Shaping a minibinder against a phage tail protein

A protein surface that mixes oily side chains with charged ones sets a binder two tasks: cover the nonpolar groups, and leave each charge with water or a partner. The target here, a phage tail protein from Sphingomonadales, presents such a surface across helices and loops. All structures and binding effects below are computed predictions, with no laboratory measurement behind them.

The target sequence: MADWPDLPAALIAEVREFIRIDHLADDDAIDAFLRSAASLCEDFTGQMLIIRSVTDILPARREWQKLKRLPVQSIASVEAMGADGIAAVLAVEDYALDIDSDGIGWIRLHRSDGGSRIRVTYSAGLATDWDELPAGLRQGIVRMAGYLYANRDGVDAGGPPSAVTALWRPFRRMRMA

The 76-residue starting binder: GIESIYYLDEEENAAIAILSDGRVLARNYDAIAEFSGKYNPDFIVFDPFEEDGEKRILVRDIWRNKHLAIIPDLSR

Predicted starting complex, target first:
């Protein structure tokens, strides 16, 4: 579950303008729909929108393996998880890291006999804040929130808006191997 | 036959296909799942995970928030 910080007032105002209302009575609902739309955007594109710290638990392997979230901005630490549940930071000489041109993070250990799993802490996301988000993603989020607002009573006869997925599609990335 | 194919990797080993009869196929290498219904392939995603040492893929409909299938993750 994505836990979005307070959304900018400007973003709520963009939804109000899109759906052509000029009152503030529905701002709490619009905020909730924006949060839903942003989460859907992350699921659709396979990318985190706002840069934040994440942690992966992965097998301790000598083969290259992918980090789960993208686009990776930096890799902060790698910890070995011992049988007793105690995590210990690995020396940088014990592993190799790479961030490829698609923003996928990669890791491998030089040795795999120290524990069954590792914990990798890193940052991932497209933008530092909502104002830095690519315009197509932001516009699609606003439109999706407006769609959800318009159909909040469950009388939707159509499927997901194609206008939204057209805006998001250029940012769609594969999360599979 | 096949109406459309959505490849999820560069080597074309993972795909979502829409069949002319309305069925949807999710494929990862030789692992295949089929399902019927009104699905928008834009909202079908593959979520890889590992359980009990086995690599798997959850095929999810993110519009309906529904788990459609679990298939083996046969990628490298």
């Amino acid at each position: 579950m994505a836990d979005w910080p307070d959304l900018p007032a400007a973003l709520i105002a963009e939804v109000r303008e899109f759906i052509r209302i000029d009152h503030l009575a529905d701002d709490d609902a619009i905020d909730a729909f924006l949060r839903s739309a942003a989460s859907l955007c992350e699921d659709f594109t396979g990318q985190m929108l706002i840069i934040r710290s994440v942690t992966d638990i992965l097998p301790a392997r000598r083969e290259w393996q992918k980090l789960k979230r993208l686009p990776v901005q930096s890799i902060a630490s790698v910890e070995a998880m011992g049988a007793d549940g105690i995590a210990a930071v690995l020396a940088v000489e014990d592993y190799a890291l790479d961030i490829d041109s698609d923003g996928i993070g990669w890791i491998r250990l030089h040795r795999s006999d120290g524990g069954s799993r590792i914990r990798v802490t890193y940052s991932a996301g497209l933008a530092t804040d909502w104002d830095e988000l690519p315009a197509g993603l932001r516009q699609g989020i606003v439109r999706m929130a407006g769609y959800l607002y318009a159909n909040r009573d469950g009388v939707d006869a159509g499927g997901p808006p194609s206008a939204v997925t057209a805006l998001w599609r250029p940012f769609r990335r594969m999360r599979m191997a | 036959g096949i109406e459309s194919i959505y490849y999820l990797d560069e080597e074309e080993n993972a795909a979502i296909a829409i069949l002319s009869d309305g069925r949807v196929l999710a494929r990862n290498y030789d692992a295949i799942a089929e399902f019927s219904g009104k699905y928008n392939p834009d909202f079908i995603v593959f979520d890889p995970f590992e359980e009990d040492g086995e690599k798997r893929i959850l095929v999810r409909d993110i519009w309906r928030n529904k788990h459609l299938a679990i298939i083996p993750d046969l990628s490298r």

Each round is compared with the parent sequence, the best design so far.

Is F43W, in a binder loop, an improvement or a regression? A predicted improvement, and it becomes the parent sequence. Phenylalanine lies against target Leu40, Phe44, Pro160 and Thr165. Tryptophan also reaches target Met144 and Trp168 and hydrogen-bonds to Thr165, suggesting that its larger ring fills this nonpolar patch better.

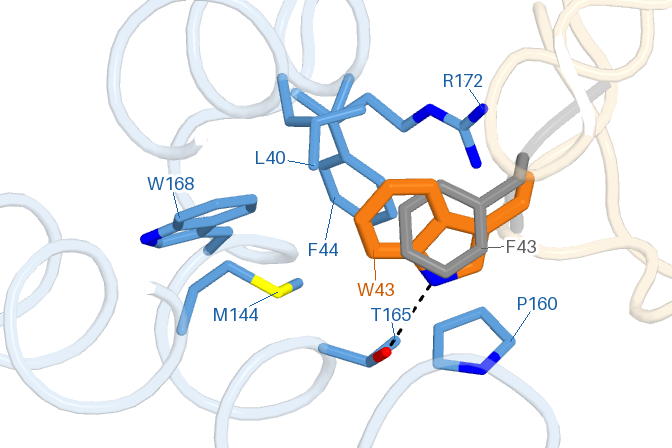
F43W, old side chain gray and new orange, with target Leu40, Phe44, Met144, Pro160, Thr165 and Trp168 in blue. The close-ups each come from a single predicted structure, whose polar contacts are dashed; some don't hold up in repeat predictions, and the text doesn't count them.

Could R60Y, on strand 6, cost the binder some grip? Yes, the predicted grip loosens greatly. Arginine only grazes target Asp43, yet the tyrosine variant cannot be placed reliably. A positive charge near that acid may matter more than the light contact suggests.

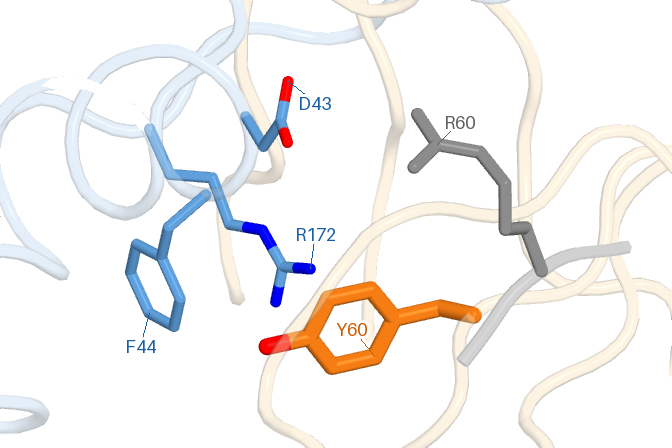
R60Y laid onto the parent's pose, near target Asp43, Phe44 and Arg172.

True or false: the loop variant D9L and the parent sequence bind about equally? True, as modelled, and it is not kept. Aspartate just brushes target Met174, and leucine finds no lasting partner, although binder Trp63 gains contact with target Pro161.

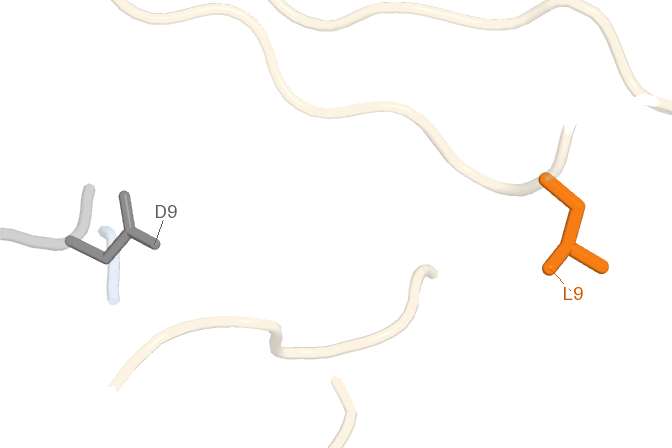
D9L, with the old binder laid onto the new pose and no target residue close enough to draw.

Is the loop substitution W63V an upgrade or a downgrade? A predicted downgrade, with an uncertain pose. Tryptophan spreads over target Met144, Tyr147, Gly159 and Pro160, a surface that valine is probably too small to cover.

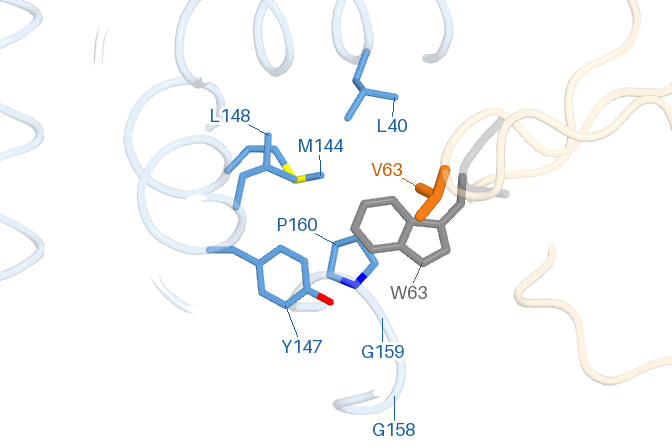
W63V beside target Met144, Tyr147, Gly159 and Pro160.

Does Y29K/W43F, changing two loop positions, improve binding or set it back? It sets predicted binding back. Neither residue at binder position 29 steadily touches the target, while Phe43 gives up target Met144, Trp168 and the Thr165 hydrogen bond. Undoing the first round could account for the loss.

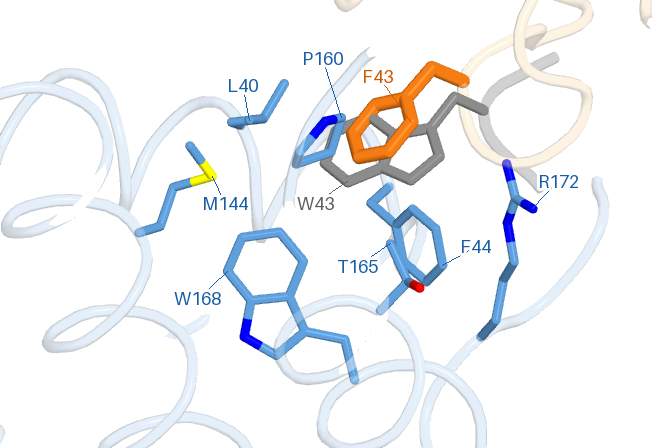
W43F among target Leu40, Phe44, Met144, Thr165 and Trp168.

Might S4E/W43F loosen the binder's hold? Yes, the modelled hold weakens. Binder position 4, on strand 1, has no steady target contact before or after. The smaller ring at 43 sheds the same contacts as in the previous round, making it the likelier cause.

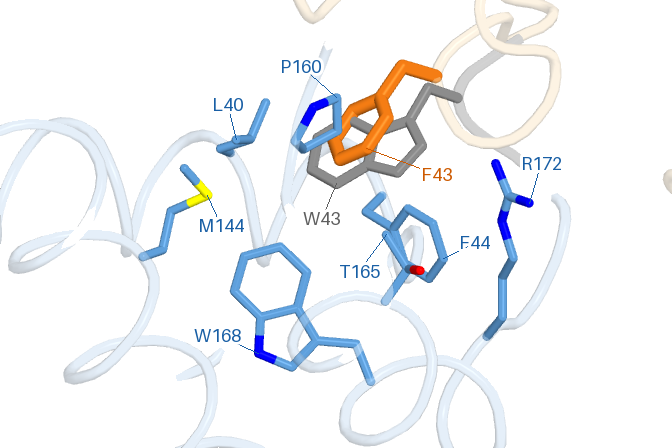
W43F with target Phe44, Met144, Pro160, Thr165 and Trp168.

Is it true that I57L/I62E binds about as well as the parent sequence? No, predicted binding is far worse, with no dependable pose. Binder Ile57, on strand 6, skims target Met176, while loop residue Ile62 rests on target Asp43 and Phe44. Glutamate could repel that acid and suit the ring poorly, but neither substitution is tested alone.

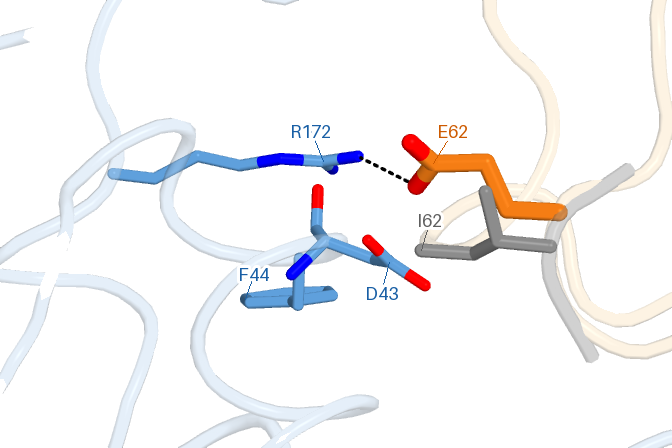
I62E near target Asp43, Phe44 and Arg172.

Is E50A, on strand 5, a step up or down? A large step down in predicted binding, leaving the pose unsettled. Glutamate forms a salt bridge with target Arg61, which alanine cannot do. It may also offset repulsion between that arginine and binder Lys55.

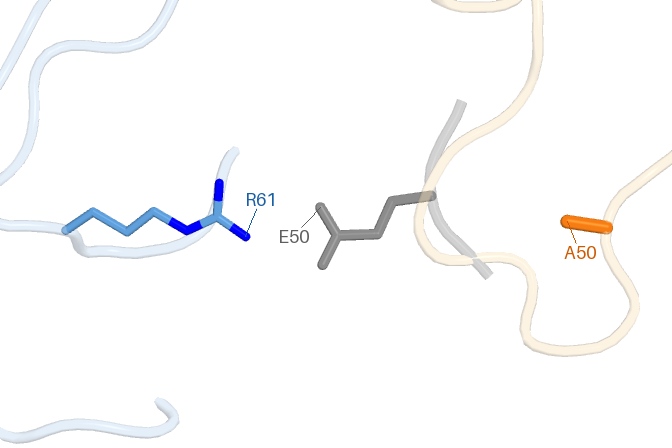
E50A laid onto the parent's pose, beside target Arg61.

Does F46L/P48D, also on strand 5, bring improvement or regression? A large computed regression, without a reliable pose. In the parent sequence, Phe46 meets target Met176 and Pro48 meets target Arg175. Losing aromatic surface or proline's rigidity could hurt, and this round cannot separate the two.

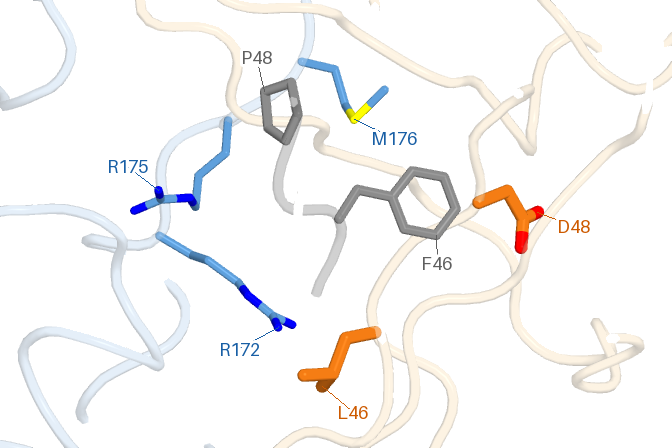
F46L/P48D laid onto the parent's pose, with target Arg172, Arg175 and Met176.

Could the loop substitution N40D weaken the grip? No, the predicted grip tightens, and Asp40 joins the parent sequence. Where asparagine hardly reaches target Pro160, aspartate settles against it, and binder Trp63 picks up target Pro161. The loop may seat better, though these contacts do not explain a benefit from the charge.

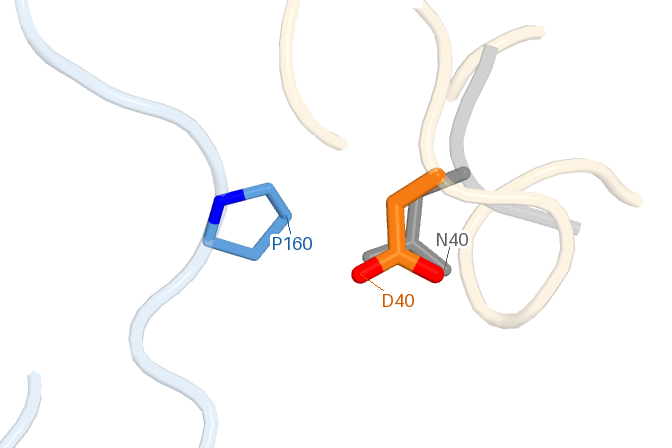
N40D beside target Pro160.

True or false: F46D leaves binding about the same? False; predicted binding is far worse and the pose is uncertain. Binder Phe46 touches target Met176 and shares a backbone-to-backbone hydrogen bond with target Arg175. Aspartate, charged and a poor strand former, may disturb both.

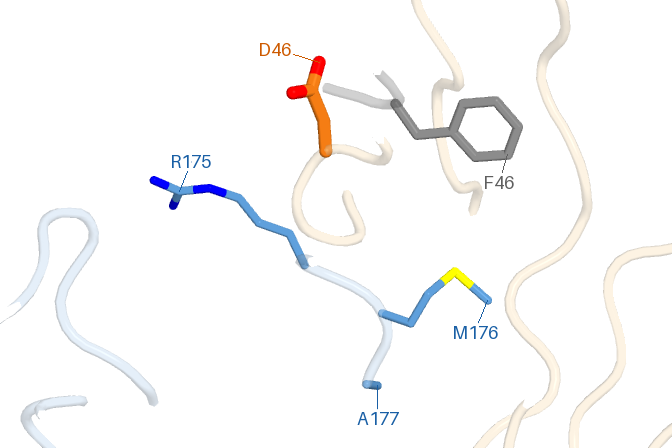
F46D near target Arg175, Met176 and Ala177.

Does P48G upgrade or downgrade the binder? It is a modelled downgrade. Proline now sits against target Ala177, which glycine scarcely reaches. Glycine's flexibility may also loosen strand 5.

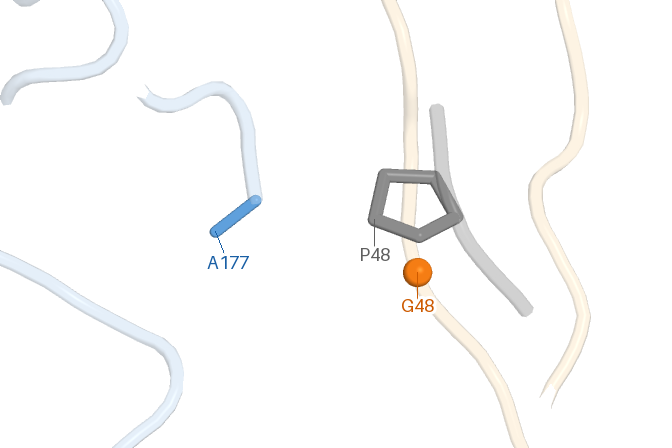
P48G beside target Ala177.

Is W43F alone an improvement or a regression, with binder Asp40 in place? A large predicted regression. Contacts with target Met144 and Trp168 vanish again, along with the ring's hydrogen bond to Thr165. Gains elsewhere, including a salt bridge from binder Asp47 to target Arg175, apparently cannot compensate.

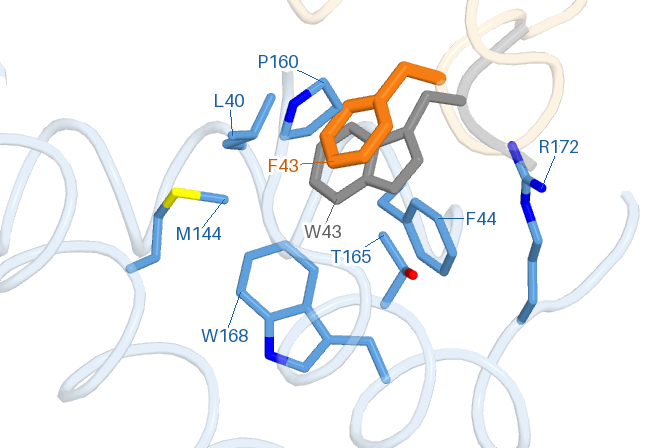
W43F surrounded by target Leu40, Phe44, Met144, Thr165 and Trp168.

Could P41Q, in the same loop, cost some grip? Yes, a great deal of predicted grip, and no clear pose emerges. Proline's backbone hydrogen-bonds to target Arg175, and its ring may hold the loop in a shape that glutamine does not maintain.

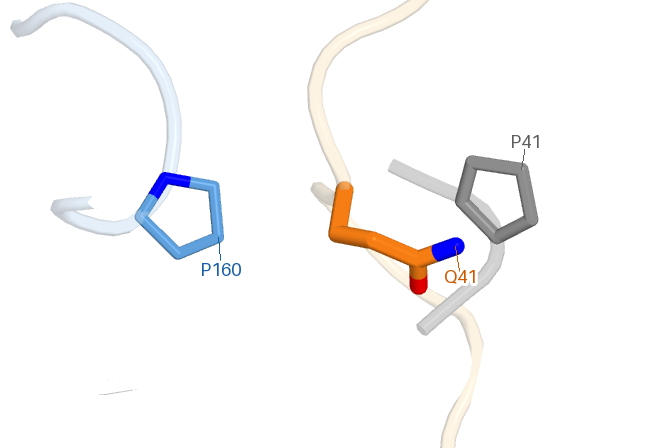
P41Q laid onto the parent's pose, near target Pro160.

Is it true that P41I binds on par with the parent sequence? No, it is predicted to bind far worse. The backbone hydrogen bond to target Arg175 disappears, leaving a faint touch on Arg172. With polar and nonpolar replacements both faring badly, proline's geometry seems to be what counts.

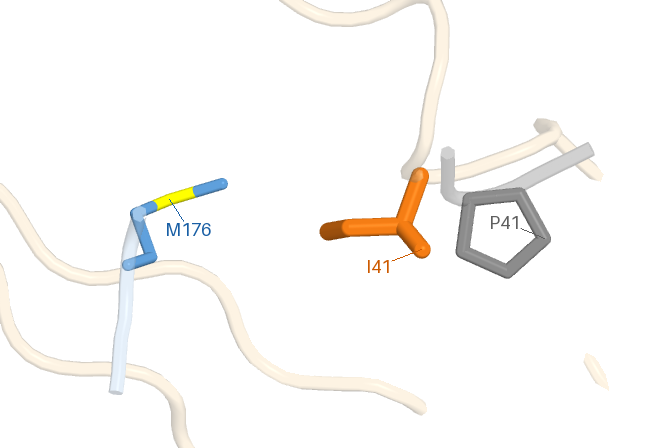
P41I with target Met176.

Is Y6Q, on strand 1, an upgrade or a downgrade? Neither; it is a predicted sideways move and is not kept. Tyrosine has no regular target partner, whereas glutamine hydrogen-bonds to target Arg175. That bond may merely replace one with water.

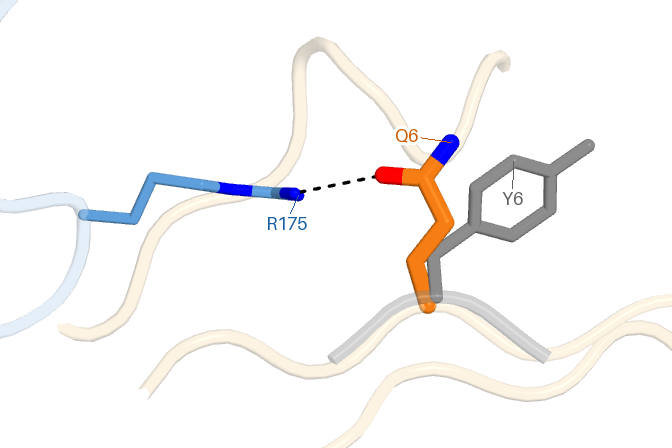
Y6Q beside target Arg175.

Does N28Y/D42L mark an improvement or a regression? A predicted improvement, and both substitutions are kept. On strand 3, Tyr28 reaches target Met176, where asparagine had no stable contact. Binder Tyr29 also meets that methionine as Phe46 leaves it, and binder Leu8 gains target Met174. In the loop, Leu42 gives up aspartate's salt bridges to target Arg169, Arg172 and Arg175, but lies against Thr165 and Arg169 and retains the backbone hydrogen bond to Arg172. Nonpolar packing may outweigh the lost charge pairs, though neither substitution can take the credit alone.

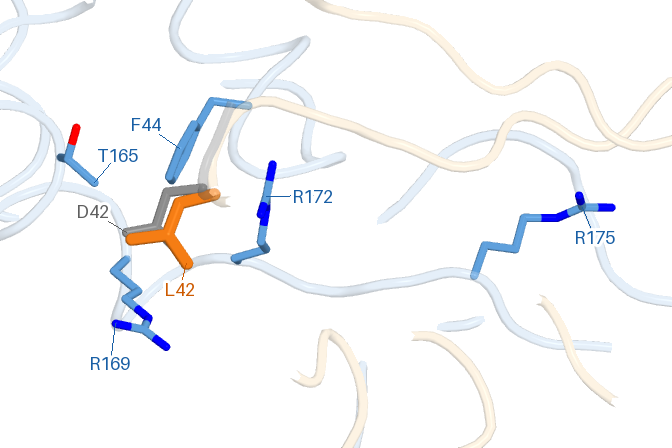
D42L among target Phe44, Thr165, Arg169, Arg172 and Arg175.

Might Y28I loosen the grip? Yes, the computed grip loosens, so tyrosine stays. Both side chains touch target Met176, so the contacts alone do not explain the difference. An aromatic face may suit methionine's sulfur better.

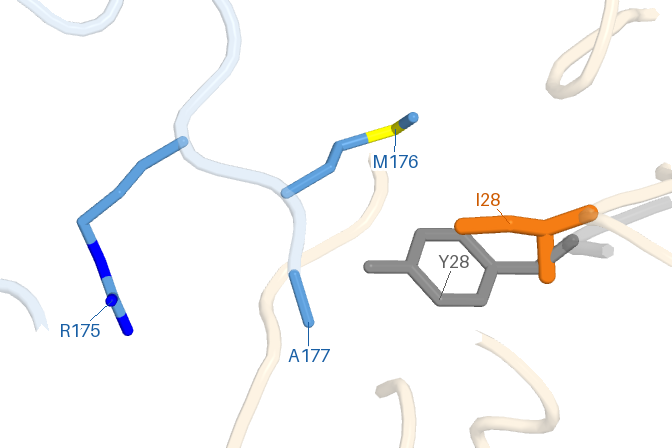
Y28I near target Arg175, Met176 and Ala177.

The best design overall carries N28Y/N40D/D42L/F43W and is predicted to bind far better than the start, with a confidently modelled interface.

Its sequence: GIESIYYLDEEENAAIAILSDGRVLARYYDAIAEFSGKYDPLWIVFDPFEEDGEKRILVRDIWRNKHLAIIPDLSR

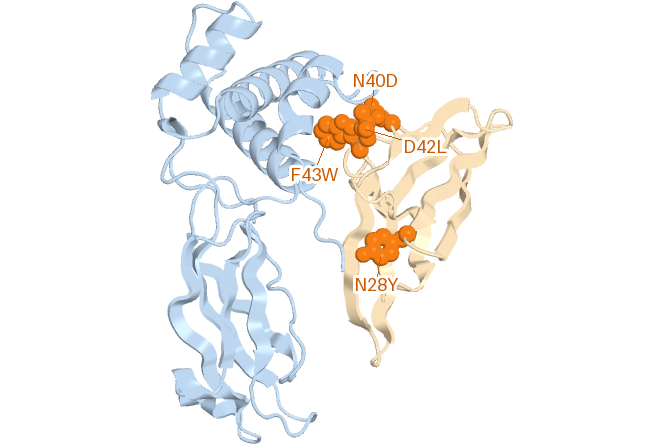
The whole final complex, target pale blue and binder pale orange, with side chains that differ from the start as orange spheres.

For this target, the predictions favor large aromatic side chains on the nonpolar patch: binder Trp43 against target Leu40, Phe44, Met144, Pro160 and Trp168, with a hydrogen bond to Thr165, and binder Trp63 across target Met144, Tyr147 and Gly159 to Pro161. They also favor binder Asp40 beside target Pro160, binder Ile62 on target Phe44, and the pairing of binder Leu42 with a Tyr28 that covers target Met176.

Complementary charges appear useful at binder Arg60, opposite target Asp43, and at binder Glu50, which pairs with target Arg61 in earlier models. Binder Glu50, Pro41, Phe46 and Pro48 all look worth keeping, although none is among the final model's contacts. The predictions argue against shrinking the tryptophans, replacing those prolines, or putting an acid at binder position 46 and possibly 62, and they show that an extra hydrogen bond or salt bridge need not make a better design.